# A nanobody against a putative cyclic nucleotide-binding protein from Actinoplanes

The starting design was a 124-residue nanobody whose three binding loops lay across a helix and neighbouring strands of its target, a putative cyclic nucleotide-binding protein from Actinoplanes. Every structure here was predicted and every binding outcome inferred from those structures; nothing was measured.

Target sequence: MFTTVEMLAQQPFLAGLTEHQLDLLAPLTSRSMFHAGNRILRESAPADQFWLITEGSVFLDSEVPAYTNVVLETLRGPAVLGCSWLFPPYRWQFGAVAVDTTHTLTFNGPLVRALFQTDPALGYELTTRFLHVMSNRLQAARHRLADFQRASGHRTQL

Starting nanobody: DVQLVESGGGLVQAGGSLRLSCAASGFTFSYYDIYWGRQAPGKGREWVSGIAYEPGSTAYASSVKGRFTISRDNAKNTLYLQMNNLKPEDTALYYCARLDPFGFWGDVNDVDHWGQGTQVTVSS

Structure prediction before any mutation:
Amino acid sequence: MFTTVEMLAQQPFLAGLTEHQLDLLAPLTSRSMFHAGNRILRESAPADQFWLITEGSVFLDSEVPAYTNVVLETLRGPAVLGCSWLFPPYRWQFGAVAVDTTHTLTFNGPLVRALFQTDPALGYELTTRFLHVMSNRLQAARHRLADFQRASGHRTQL
Amino acid sequence: DVQLVESGGGLVQAGGSLRLSCAASGFTFSYYDIYWGRQAPGKGREWVSGIAYEPGSTAYASSVKGRFTISRDNAKNTLYLQMNNLKPEDTALYYCARLDPFGFWGDVNDVDHWGQGTQVTVSS
């Protein structure tokens, strides 16, 4: 069985962090497991955690009036889940549901933000990594939307 | 306009290796999850391996884990499958597949586009 620090050292998202930096994160980290169908986070709820999915898959979803929730994207571990804990108003911009048995490293968002005040180099490094994740996901969604518009004959009703 | 063209199949002895390629066009390859499926004679299609558009996310069917390695080159719009220690039961038509953005990796019914396939035959 791996210690929390050993588990953190294995995560691609944390590659290149020093042992000291991983030691600072370890007390703020726990292991979690979700069964298929479990809701991991709810749209509009306080964003007070984030996760590194180590194994399993998660649907990102959003509420649509008069319909069931609409799936926006599927995340597949290893992957980061939850980015809006980093900025005001610290609320989830979408929901997430486990598709299958999903294992995560779960982080206390407020305590990690507080850690950034005492270790600004770690704060800069992790925030930059989250920014890259968010940017890549935005670009993927935009390009897929463009591909969809071309396939459907170049017309979209608002 | 979506095209997925597989190549690199052939006849190989058990224990041998092959590297499959899939050339993609007609969509923004770098922002889609892509995977390999296969169909043995008289069987339905099965999922073999997938690779997400996000770096570092790959998965394998239990029957091929440790022997096969999936990779992608987004600059060349090409997907690869390195197959090592091949077994007669790996004999199949191998397909490159684009996953529906909302689909699940292990479900062949969530594919929105398949290639034509490349034959791999493993003899004893």

Numbering runs sequentially along each chain rather than following an antibody scheme, and all mutations were in the binder.

CDR1 followed the helix, with Thr28, Tyr31 and Tyr32 covering its face from target Gln139 to Asp147, while binder Asp33 formed a salt bridge with target Arg76. In CDR2, Tyr53 hydrogen-bonded to target Glu73, Glu54 paired with target Arg137, and Ser57 bonded to the target backbone around Arg76. CDR3, from Pro101 to Trp105, lay mainly against the strands.

## CDR3 between helix and strand

The first mutant was Leu99Thr + Pro101Tyr. Leu99 had only grazed target Arg76, and Pro101 had rested against target Arg144. Predicted binding with this pair held, and the starting design remained the running best. Thr99 and Tyr101 made the same contacts as the residues they replaced, suggesting that the aromatic ring found room but little extra to grip.

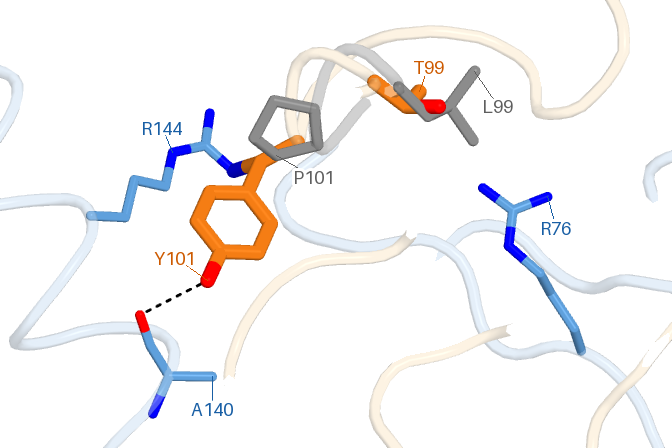
Leu99Thr + Pro101Tyr, with old side chains in gray, new ones in orange, and target Arg76, Ala140 and Arg144 in blue. Only one of the repeated predictions is pictured each time, with dashes for its possible hydrogen bonds; a bond that most other predictions lack is treated as absent in the text.

In Asp100Asn + Phe102Trp, the aspartate had made no lasting target contact, while the phenylalanine had lain against target Val71 and Leu72. The computed result was a gain in binding, and this mutant became the running best. Trp102 packed against target Val71 and Phe148, and the backbones of binder residues 101 and 102 now hydrogen-bonded to target Thr74. Better seating along the strand may explain the gain. Asn100 made no steady contact either, but removing a charge there could also have contributed.

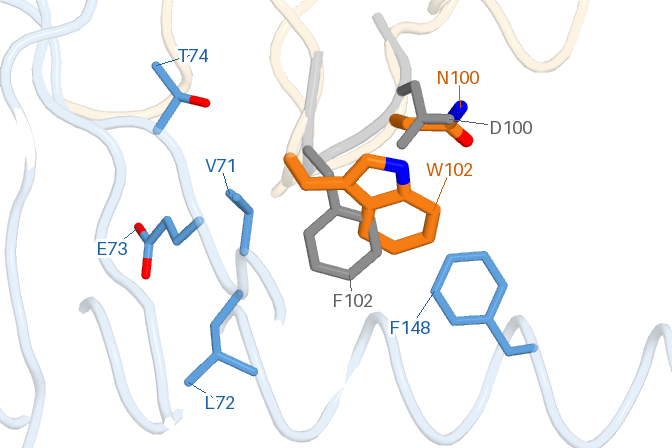
Asp100Asn + Phe102Trp beside target Val71, Leu72, Thr74 and Phe148.

Leu99Phe + Pro101Leu replaced the leucine at the edge of target Arg76 and the proline that met target Arg144 and Thr74. With both included, the binder was expected to fall far short of the running best. It could not be placed reliably on the target, so no new contacts could be read. A bulky ring at position 99 may have disturbed the base of the loop, though neither mutation was tested alone.

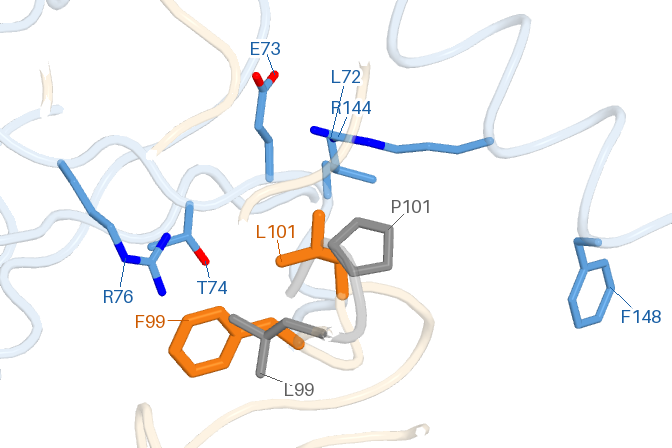
Leu99Phe + Pro101Leu with target Thr74, Arg76, Arg144 and their neighbours.

## CDR1 on the helix and the tip of CDR3

Tyr31Thr removed a ring that had spread over target Gln139, Ala140 and His143, at a position whose backbone bonded to target Arg144. With this mutation, predicted binding weakened sharply. No dependable binding arrangement emerged. A short, branched threonine probably could not cover the helix surface as the broad tyrosine had.

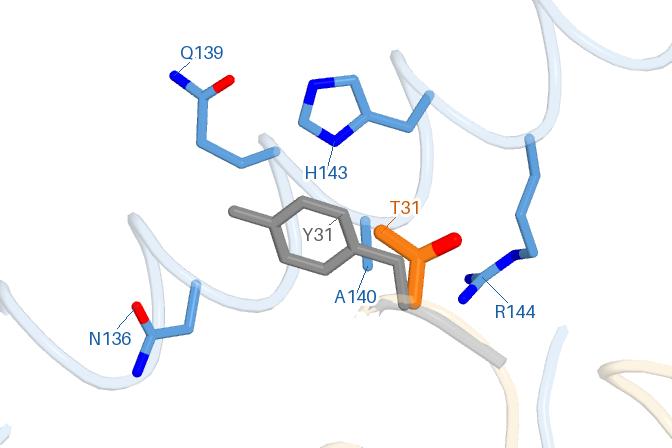
Tyr31Thr beside target Gln139, Ala140, His143 and Arg144.

Thr28Ser + Phe104Pro changed two loops. Thr28 had touched target His143 and bonded through its backbone to target Asp147, while Phe104 had leaned on target Val99. Modelled binding with the pair improved, and both were carried forward. Ser28 kept the threonine's contacts, whereas Pro104 settled against a different partner, target Phe59. Proline restricts the backbone and packs well on aromatic rings, so it plausibly suited this turn, but this comparison could not divide the credit.

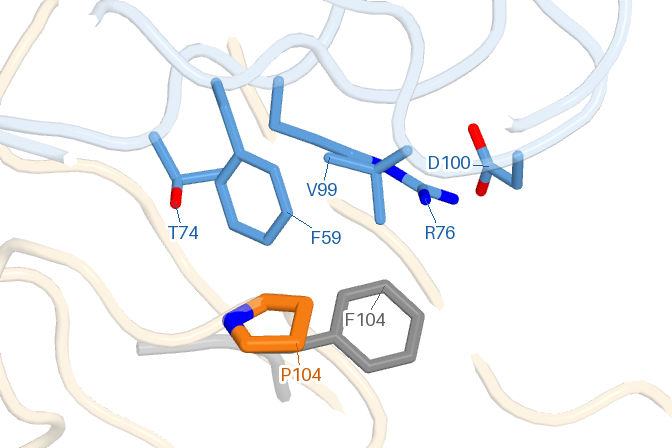
Phe104Pro among target Phe59, Thr74, Arg76 and Val99.

Phe27Lys altered a residue with only glancing contact to target Asp147 and Arg150. The prediction was a large loss of binding, and the mutant's position on the target was uncertain. Such light contacts do not explain the loss. Phenylalanine here often packs into the nanobody itself to support CDR1, a role that a charged lysine would probably fill poorly.

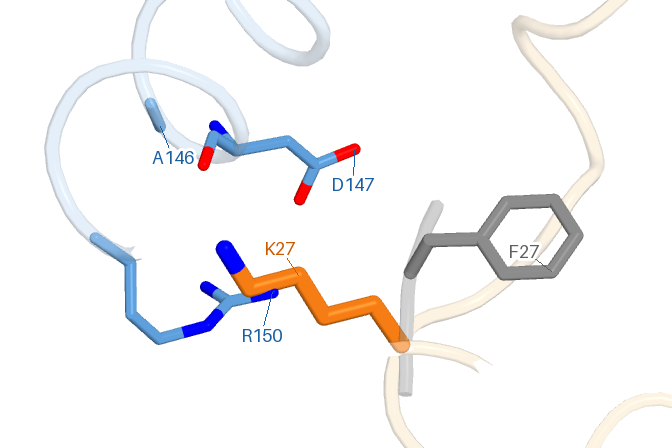
Phe27Lys, laid onto the earlier design's pose, near target Ala146, Asp147 and Arg150.

## CDR3 along the strand

Gly103Ser added a side chain where the glycine backbone had bonded to target Thr74. With serine included, the binder was predicted to outbind the running best, and it took that place. The backbone of Ser103 bonded to target Arg76 instead. That exchange alone hardly explains the gain, but serine may have reduced the loop's flexibility while adding little bulk.

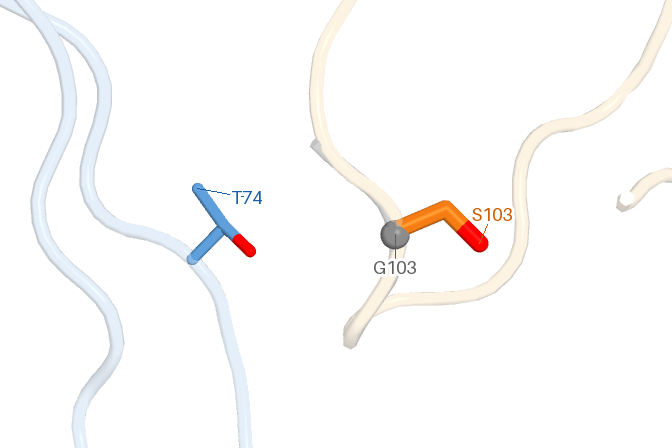
Gly103Ser next to target Thr74.

Leu99Val shortened the side chain that brushed target Arg76. With valine, computed binding held steady, and the running best kept leucine. Val99 had no persistent target contact, and target Arg76 lost its packing and salt bridge with binder Asp33, along with its bond to binder Ser103. Those interactions were apparently dispensable in this setting.

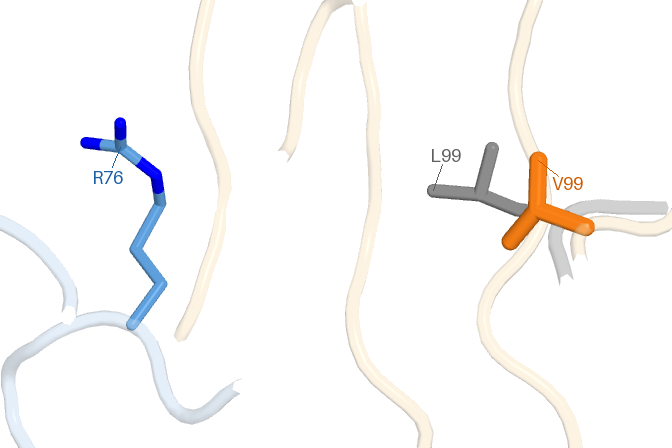
Leu99Val near target Arg76.

Pro101Gln replaced the proline that lay against target Arg144 and shared a backbone hydrogen bond with target Thr74. Predicted binding with glutamine was about the same, so proline stayed. Gln101 preserved these contacts and bonded further to target Thr74 through its backbone, while binder Ser28 gained a bond to target Asp147. The position seemed to depend more on backbone placement than on the proline ring.

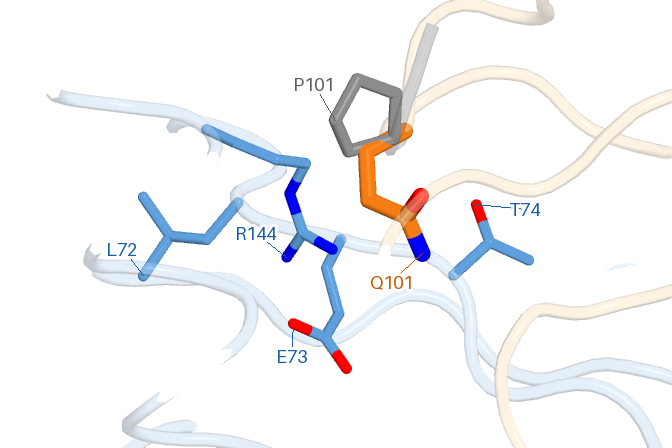
Pro101Gln with target Leu72, Glu73, Thr74 and Arg144.

## Around target Arg76 and Val71

In Ala52Gln + Pro104Phe, the alanine had scarcely reached target Arg76, and the proline had sat against target Phe59. The computed outcome was a large loss of binding. Gln52 packed against target Arg76 and bonded to its backbone, and Phe104 lay on target Val99. Binder Glu54 picked up contact with target Asn136, but the salt bridges from binder Asp33 and Glu54 disappeared. The larger side chains may have displaced their charged neighbours.

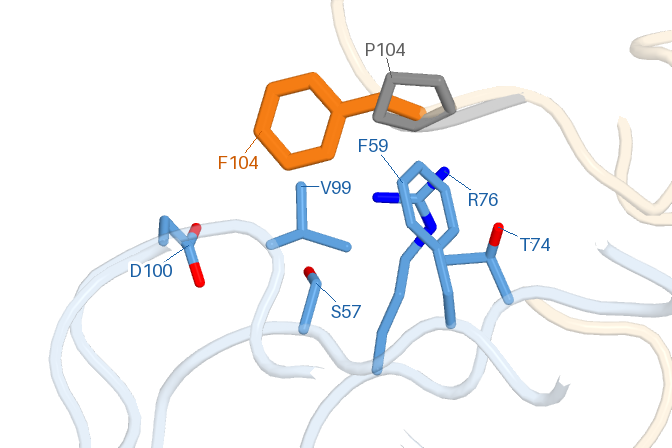
Pro104Phe among target Phe59, Thr74, Arg76 and Val99.

Ser28Asn + Trp105Pro changed the serine beside target His143 and Asp147 and the tryptophan lying on target Arg76. Carrying both, the binder was expected to underperform the running best by a wide margin. Asn28 added hydrogen bonds to the helix, and Pro105 touched target Thr74, Arg76 and Val99. However, binder Trp102 shifted from target Val71 and Thr74 to Leu72, and binder Glu54 approached the like-charged target Glu73. Losing an aromatic face against arginine, together with this repulsion, may have outweighed the new contacts.

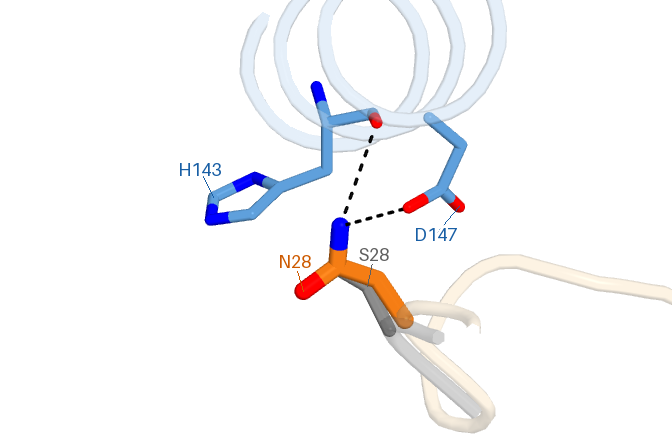
Ser28Asn beside target His143 and Asp147.

Trp102Ser shrank a residue that had packed against target Val71 and bonded through its backbone to target Thr74. With serine, predicted binding improved, giving a new running best. Ser102 kept the same contacts, which leaves the gain unexplained. Possibly a small side chain let the loop lie along the strand with less strain.

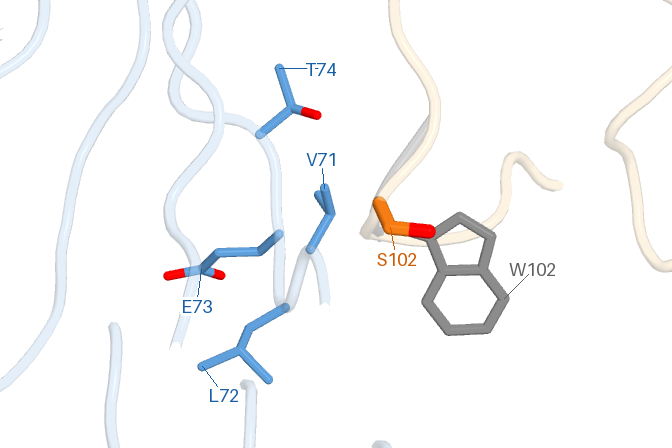
Trp102Ser along target Val71, Leu72, Glu73 and Thr74.

## The helix face and the edges of the site

Tyr32Ile + Leu99Ile replaced the tyrosine that lay on target Arg144 and Asp147 and hydrogen-bonded to the latter, as well as the leucine skimming target Arg76. Modelled binding with the pair worsened greatly. Ile32 retained only target Arg144, and Ile99 remained peripheral. CDR2 contacts rearranged, and binder Ser102 lost its bond to target Thr74. Since the similarly branched valine had been tolerated at 99, loss of the tyrosine's ring and hydroxyl was the likelier cause.

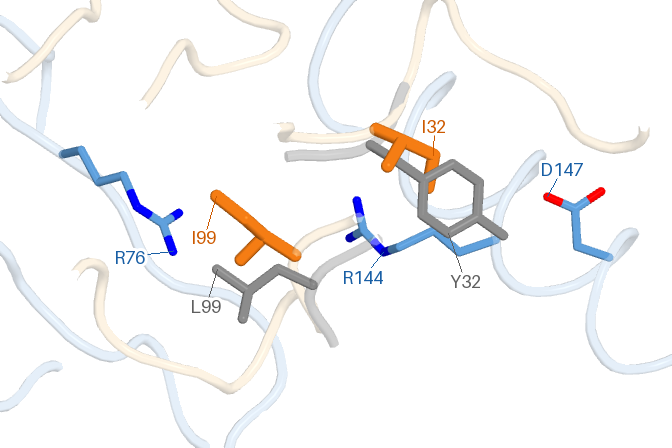
Tyr32Ile + Leu99Ile with target Arg76, Arg144 and Asp147.

Pro104Phe, this time alone, removed the proline resting on target Phe59. The prediction was a loss of binding. Phe104 instead touched the target's Ser57, Val99 and Asp100. This isolated the preference for proline, probably reflecting its fit against target Phe59 or its hold on the turn. The steeper fall with Ala52Gln included suggested that glutamine had done harm of its own, although the backgrounds differed at binder position 102.

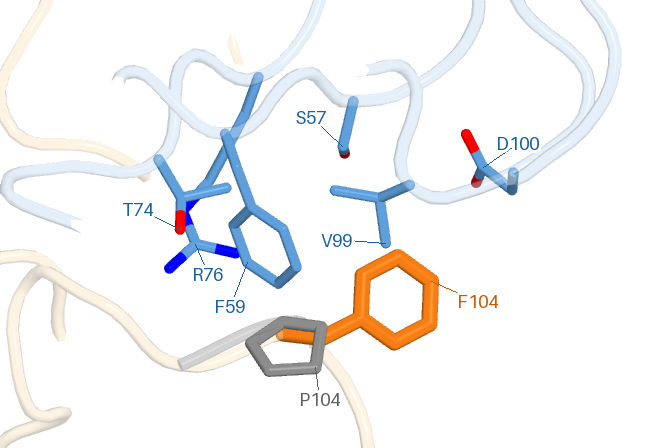
Pro104Phe beside the target's Ser57, Phe59, Val99 and Asp100.

Tyr31Trp + Leu99Glu enlarged the ring covering target Gln139, Ala140 and His143 and put a charge where leucine had grazed target Arg76. With both present, the binder was expected to trail the running best. Trp31 extended to target Asn136 and hydrogen-bonded to target His143, but Glu99 formed no salt bridge. Among other shifts, binder Ser102 lost its bond to target Thr74. Either an unpaired charge or an oversized ring could have been responsible.

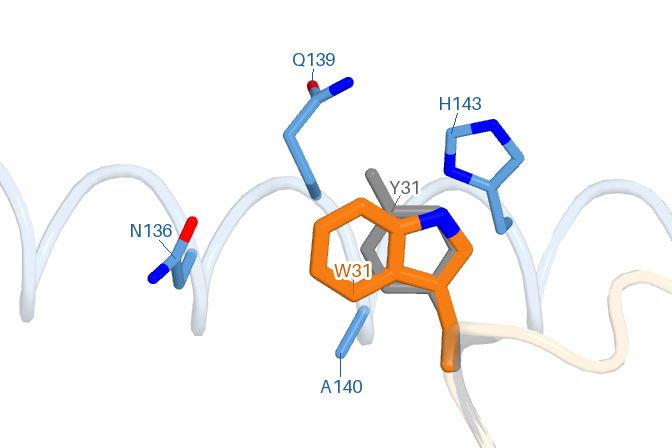
Tyr31Trp against target Asn136, Gln139, Ala140 and His143.

Gly26Tyr + Ser103Tyr changed residues that bonded through their backbones, the glycine to target Arg150 and the serine, by now, to target Thr74 and Arg76. With the two tyrosines, predicted binding weakened. Tyr26 made no stable target contact, while Tyr103 kept the serine's bonds, and neighbouring Ser102 traded its bond to target Thr74 for one to target Val71. The cost may have come from releasing target Arg150 or from crowding CDR3.

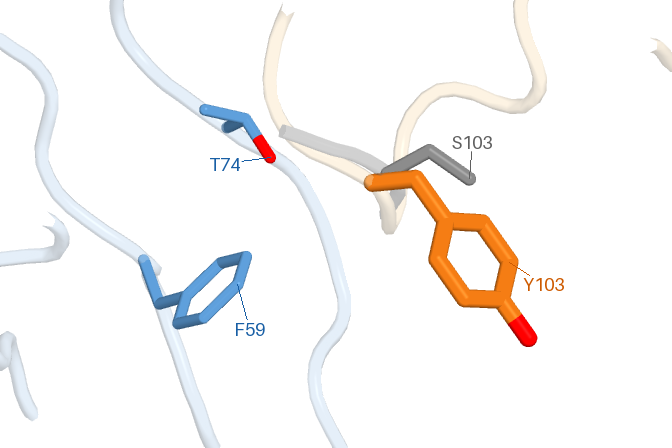
Ser103Tyr near target Phe59 and Thr74.

## The whole interface

The best design overall carried Thr28Ser + Asp100Asn + Phe102Ser + Gly103Ser + Phe104Pro and was predicted to bind far better than the start.

Final nanobody: DVQLVESGGGLVQAGGSLRLSCAASGFSFSYYDIYWGRQAPGKGREWVSGIAYEPGSTAYASSVKGRFTISRDNAKNTLYLQMNNLKPEDTALYYCARLNPSSPWGDVNDVDHWGQGTQVTVSS

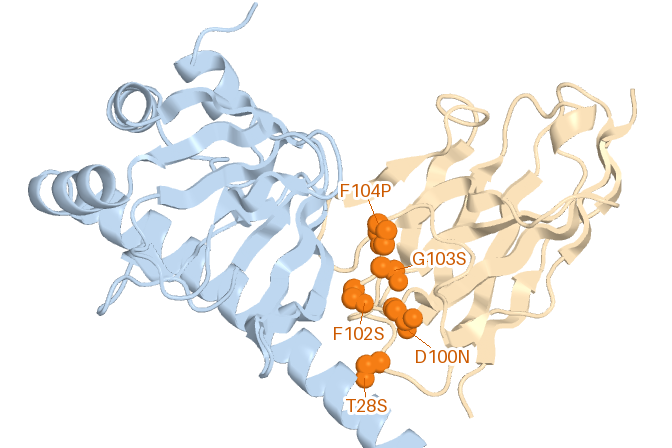
The final complex, with the target in pale blue, the binder in pale orange, and side chains that differ from the start as orange spheres.

On the target helix, the predictions favored tyrosines at binder positions 31 and 32, the first covering the surface around target Ala140 and His143 and the second reaching target Asp147. They also favored keeping binder Phe27, probably as loop support, flanked by the small Gly26 and Ser28.

Along the strands, they favored a CDR3 that bound largely through its backbone: small serines at 102 and 103 beside target Thr74, then proline at 104 against target Phe59. The best design also retained Trp105, Asp33 and Ser57 around target Arg76, a small Ala52 nearby, and Glu54 opposite target Arg137, though none of these was mutated alone. Binder position 101 accepted tyrosine or glutamine, and 99 accepted threonine or valine, without predicted benefit.

The predictions argued against stripping CDR1 of its aromatic rings or placing phenylalanine at 104. Less directly, paired mutations cautioned against bulk at binder positions 26, 52 and 103, a ring or charge at 99, and proline at 105. Added contacts often came with weaker predicted binding, and what fared best was broad aromatic side chains on the helix with a compact loop along the strand.